# Mutating an antibody Fv against a pectinesterase inhibitor

The starting antibody Fv covers the N-terminal tip and an adjoining helical surface of its target, a pectinesterase inhibitor from Corchorus olitorius. All structures and binding outcomes here are computed predictions, not measurements.

Target sequence: MVCTQRYDNALYALNMTAIPAFDEKNYYEAYHAVSIAGHCATTCNDVCNEGGLTMFQQHNNEIYAFTSVVQSLLIKLVPADQL

Starting design: VH: QVQLTESGPGLVAPSQSLSITCTVSGFSLTEDDVHWVRQPPGKGLEWLVVIDYDDAKEYNSALKSRLSISKDNSKSQVFLKMNSLQTDDTAMYYCARLSIENYWGQGTTLTVSS VL: DIELTQSPATLSVTPGDSVSLSCRASQSIEFFLHWYQQKSHESPRLLIKYAKTLESGIPSRFSGSGSGTDFTLSINSVETEDFGMYFCQQSNGDELTFGGGTKLEIK

Binder residues are labelled heavy or light, and numbering runs sequentially along each chain. At the start, heavy D33, D52 and Y53 gather around target V2 and T4, while light D94 engages target M1 and R6. Light Y50 lies against target N9 and Y12, and light E30, F31 and F32 surround target I36.

## Round 1

Light L to I at position 96 is predicted to be tolerated, with no clear gain or loss. Neither isomer makes a steady target contact from this CDR-L3 position, which may explain the indifference. The starting design remains the running best.

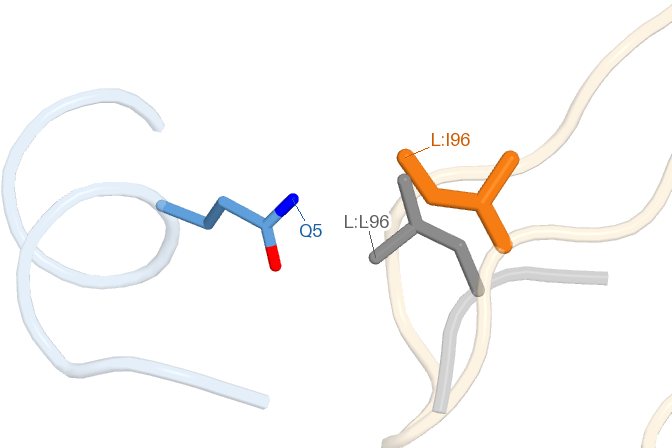
Light L to I at position 96 near target Q5, with the old side chain gray, the new one orange and the target residue blue. These views use one predicted model apiece and draw its polar contacts as dashes; the text counts only contacts that most of the models share.

## Round 2

Together, light Y to G at position 50 and light D to A at position 94 are predicted to be damaging. In the running best, light Y50 in CDR-L2 hydrogen-bonds to target N9 and rests against N9 and Y12. Light D94 in CDR-L3 pairs its backbone with that of target M1 and forms a salt bridge with R6. The variant cannot be placed reliably, and losing either the ring or the charge could be responsible.

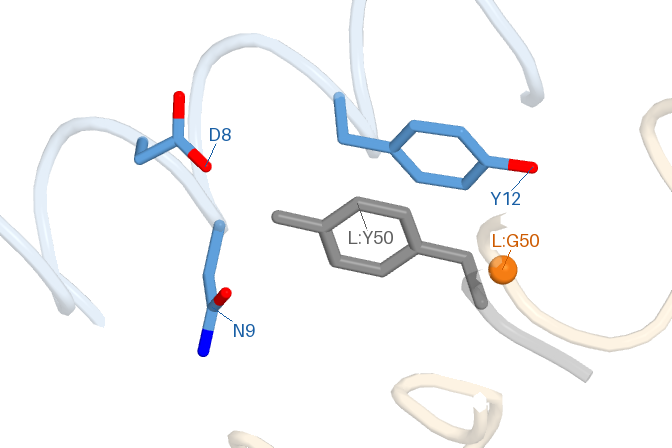
Light Y to G at position 50, with target D8, N9 and Y12.

## Round 3

Light Y to L at position 50 is predicted to be severely damaging. No dependable model of the complex emerges. Leucine is hydrophobic but lacks tyrosine's flat ring and hydroxyl, which suggests that hydrophobicity alone is insufficient beside target N9 and Y12.

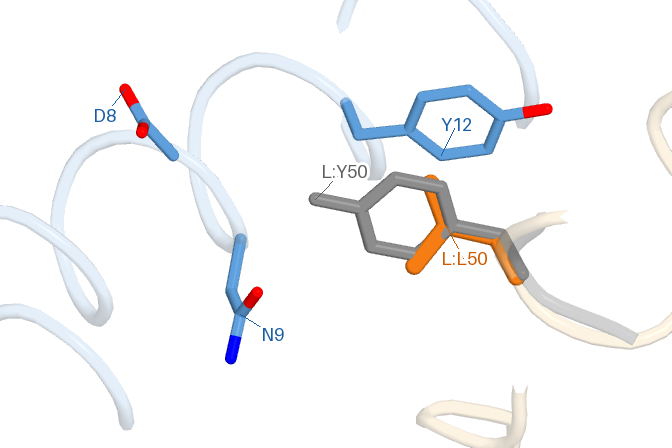
Light Y to L at position 50, laid onto the earlier design's pose, with target D8, N9 and Y12.

## Round 4

Combining heavy D to Y at position 33 with light F to Q at position 32 is predicted to be damaging. Heavy D33 in CDR-H1 hydrogen-bonds to target T4, and light F32 in CDR-L1 leans on target N9 and I36. Added bulk at the first site or added polarity at the second might disturb these contacts, but the variant's placement is too uncertain to tell.

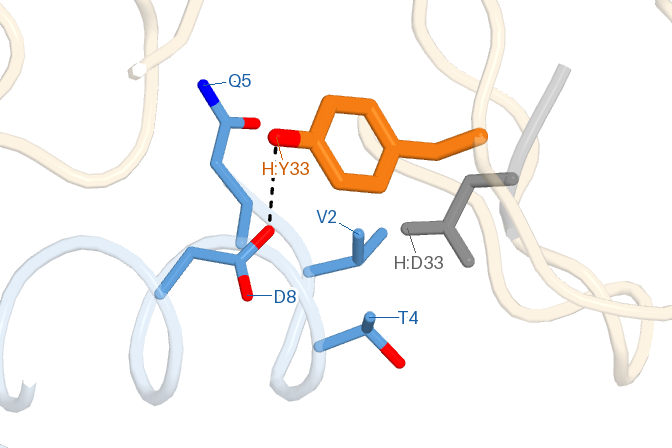
Heavy D to Y at position 33, with target V2, T4, Q5 and D8.

## Round 5

Heavy D to E at position 33 and heavy I to R at position 100 are jointly predicted to be advantageous, and both enter the running best. The longer glutamate still rests on target T4 but loses the hydrogen bond. Arginine in CDR-H3, like isoleucine, only grazes target D8, although its positive charge may suit that acidic neighbour. Elsewhere, heavy D52 gains hydrogen bonds to the backbone of target C3 and T4, and light Y50 to that of target D8. Neither mutation can be credited alone.

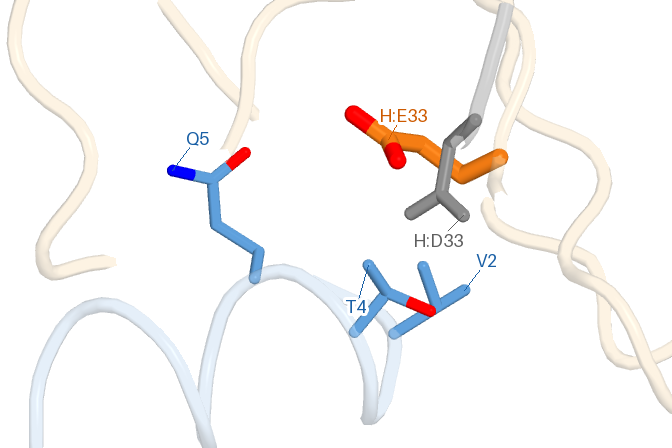
Heavy D to E at position 33, with target V2, T4 and Q5.

## Round 6

Heavy R to L at position 100 is predicted to be damaging, so arginine stays. Leucine actually makes closer contact, packing against target D8 and hydrogen-bonding to it through its own backbone. The contacts do not explain the decline, though lost charge complementarity might.

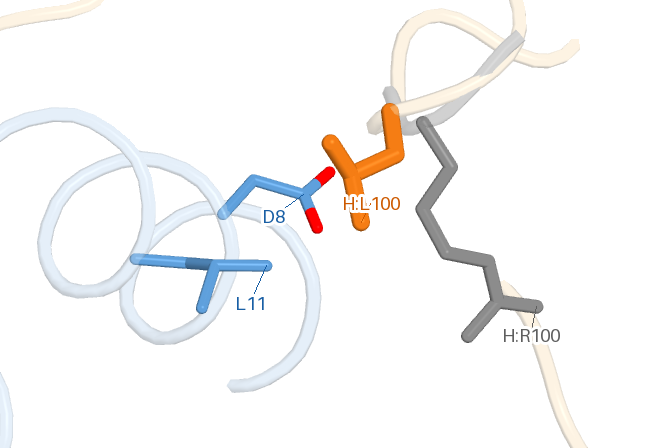
Heavy R to L at position 100, with target D8 and L11.

## Round 7

The pairing of heavy D to I at position 52 and light F to Y at position 31 is predicted to be severely damaging. Heavy D52 in CDR-H2 touches target V2 and hydrogen-bonds to C3 and T4, bonds that an isoleucine side chain cannot make. Light F31 lies against target Y12, A13, T17 and I36, where an added hydroxyl may fit poorly. With no reliable structure for the variant, both explanations remain tentative.

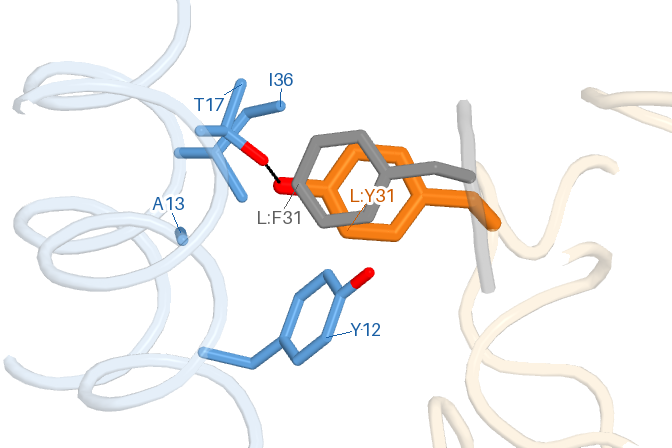
Light F to Y at position 31, with target Y12, A13, T17 and I36.

## Round 8

Light F to Q at position 32 with light Y to W at position 50 is predicted to be severely damaging. In the running best, light F32 covers target N9 and I36, while light Y50 hydrogen-bonds to target D8 and N9. Tryptophan is aromatic but larger and lacks the hydroxyl, so it may not reproduce those bonds. The variant has no convincing placement, and glutamine may share the blame.

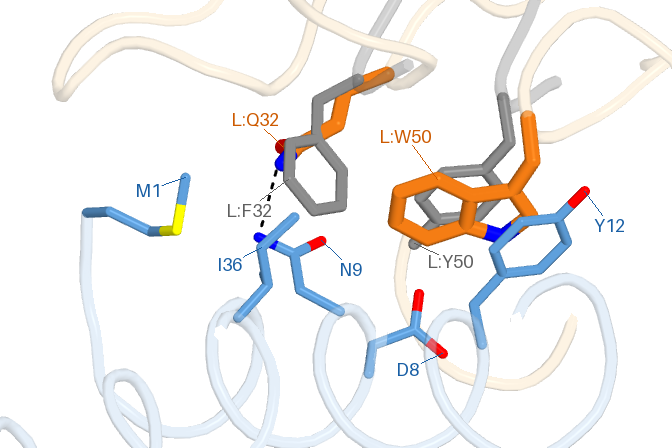
Light Y to W at position 50 and F to Q at position 32, with target M1, D8, N9, Y12 and I36.

## Round 9

Together, heavy Y to I at position 53 and light E to F at position 30 are predicted to be advantageous, and both are carried forward. Where heavy Y53 touches target F56, isoleucine reaches both M55 and F56. Light F30 replaces glutamate's hydrogen bond to target H32 with packing and keeps the contact with I36. Each mutation sets a nonpolar side chain against largely nonpolar or aromatic partners, so either could contribute.

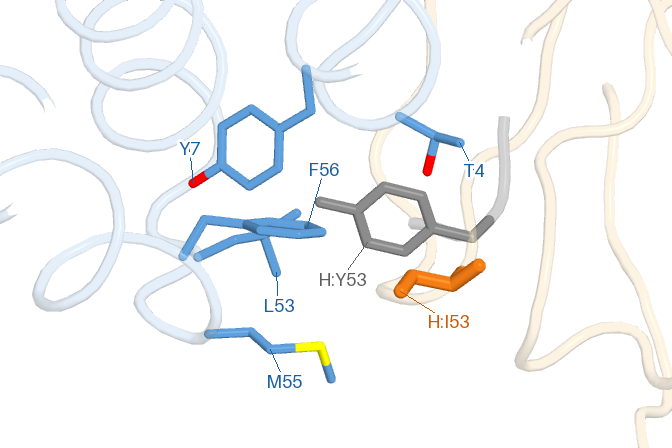
Heavy Y to I at position 53, with target T4, Y7, L53, M55 and F56.

## Round 10

Light G to S at position 93 is predicted to be severely damaging. Glycine only brushes target M1 and R6, and serine only R6, so direct contacts explain little. However, heavy E33 loses its contacts with target V2 and Q5, and heavy V50 shifts from target M1 to V2. Glycine may permit a CDR-L3 shape that helps seat the target's N-terminus.

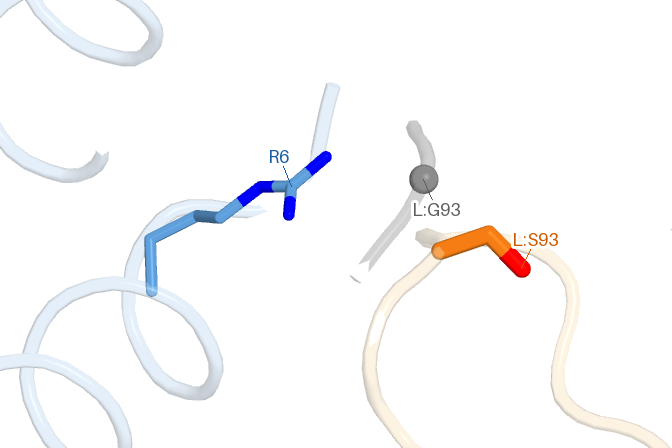
Light G to S at position 93, with target R6.

## Round 11

Heavy D to G at position 52 plus light F to N at position 32 is predicted to be tolerated, leaving the running best unchanged. Glycine gives up the hydrogen bonds to target C3 and T4, while asparagine loses target I36 and scarcely reaches N9. New hydrogen bonds, from heavy E33 to the target T4 backbone and from light Y50 to target Q5, may compensate.

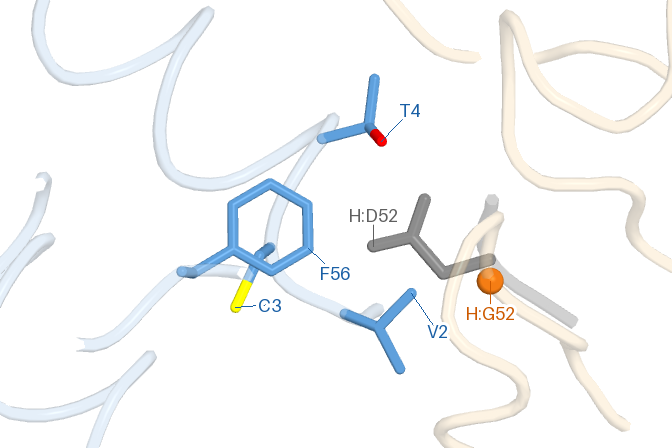
Heavy D to G at position 52, with target V2, C3, T4 and F56.

## Round 12

Heavy E to K at position 33 and light F to M at position 32 are predicted to be tolerated, but bring no gain and are not kept. Lysine trades the hydrogen bond to the target V2 backbone for one to T4 and a salt bridge with D8. Methionine keeps target N9 but loses I36. These gains and losses may roughly cancel.

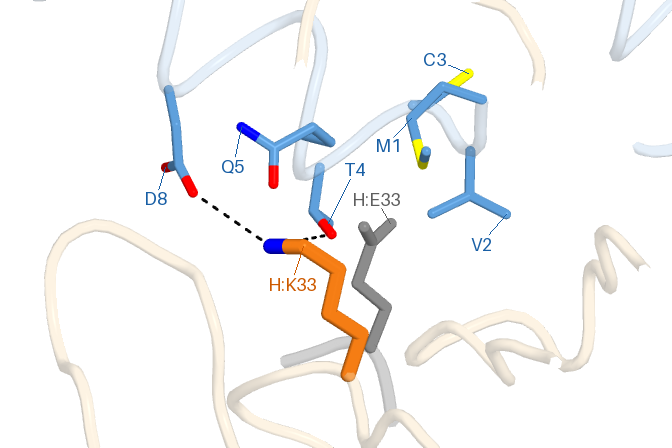
Heavy E to K at position 33, with target M1, V2, C3, T4, Q5 and D8.

## Round 13

Combining heavy D to L at position 54 with light N to K at position 92 is predicted to be severely damaging. Local contacts offer no explanation: leucine lies on target M55 and F56 as aspartate does, and lysine, like asparagine, hardly meets target M1. The cost may be indirect, since heavy E33 loses target V2 and Q5, and heavy D52 loses its bond to the target C3 backbone.

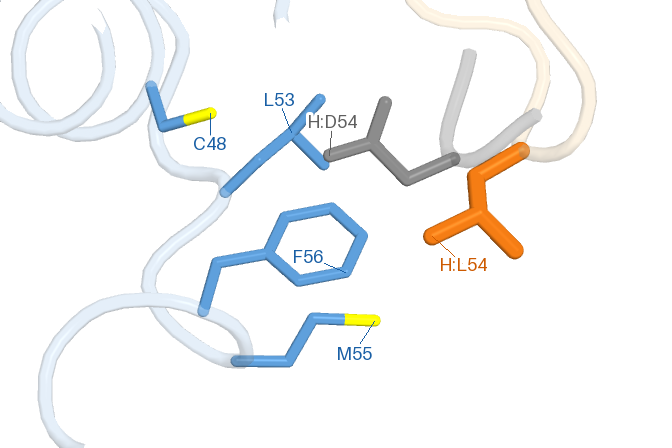
Heavy D to L at position 54, with target C48, L53, M55 and F56.

## Round 14

Light F to T at position 31 is predicted to be advantageous and joins the running best. Phenylalanine spans target Y12, A13, T17 and I36, whereas threonine merely skims Y12. The neighbouring light F30, however, now reaches target A13, T17 and A33, suggesting that the smaller residue makes room for that ring. The gain comes despite heavy R100 losing its salt bridge with target D8.

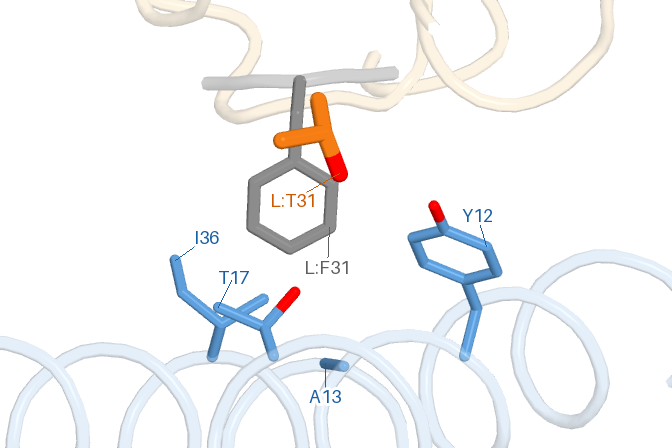
Light F to T at position 31, with target Y12, A13, T17 and I36.

## Round 15

Light T to A at position 31 with light Y to L at position 50 is predicted to be severely damaging. Alanine packs against target Y12, which threonine only skims. Leucine also touches Y12 but loses tyrosine's hydrogen bonds to target Q5, D8 and N9. That loss is the likelier cause, given the effect of the same leucine mutation alone in round 3.

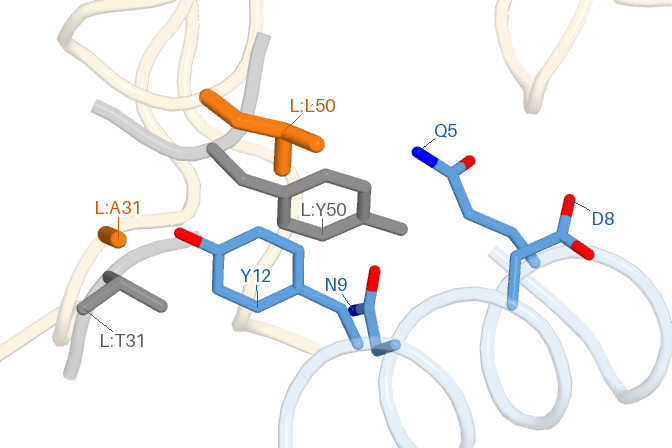
Light Y to L at position 50 and T to A at position 31, with target Q5, D8, N9 and Y12.

## What the predictions favor

The overall best is the round 14 design, predicted to be far better than the start. It carries heavy E33, I53 and R100 with light F30 and T31.

Final design: VH: QVQLTESGPGLVAPSQSLSITCTVSGFSLTEDEVHWVRQPPGKGLEWLVVIDIDDAKEYNSALKSRLSISKDNSKSQVFLKMNSLQTDDTAMYYCARLSRENYWGQGTTLTVSS VL: DIELTQSPATLSVTPGDSVSLSCRASQSIFTFLHWYQQKSHESPRLLIKYAKTLESGIPSRFSGSGSGTDFTLSINSVETEDFGMYFCQQSNGDELTFGGGTKLEIK

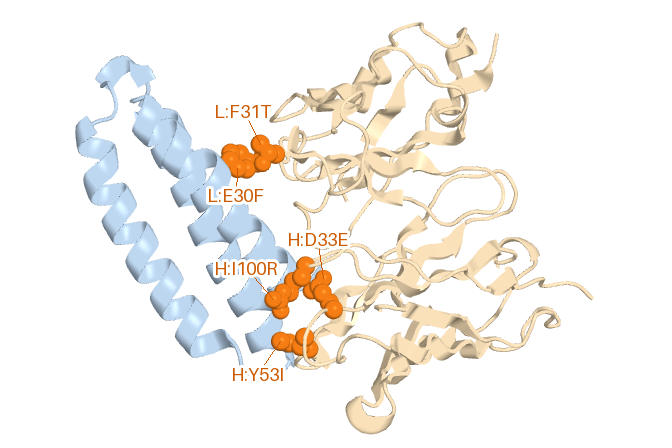
The whole final complex, with the target pale blue, the binder pale orange and side chains that differ from the start as orange spheres.

Along the target's helices, the predictions favor tyrosine at light 50, whose ring and hydroxyl suit target Q5, D8, N9 and Y12. They also favor an aromatic light F30 over target A13, T17, H32, A33 and I36, with a smaller neighbour such as threonine at light 31.

At the target's N-terminus, the favored design uses heavy E33 and D52 to hydrogen-bond to exposed backbone, and acidic light D94 to pair with target R6. Nonpolar heavy I53 meets target M55 and F56, and arginine is preferred to leucine at heavy 100, near target D8.

Heavy 33 and 52 and light 32 accept some paired substitutions, and light 96 accepts isoleucine. The predictions argue most clearly against replacing light Y50, putting serine in place of light G93, or combining heavy L54 with light K92 or heavy I52 with light Y31.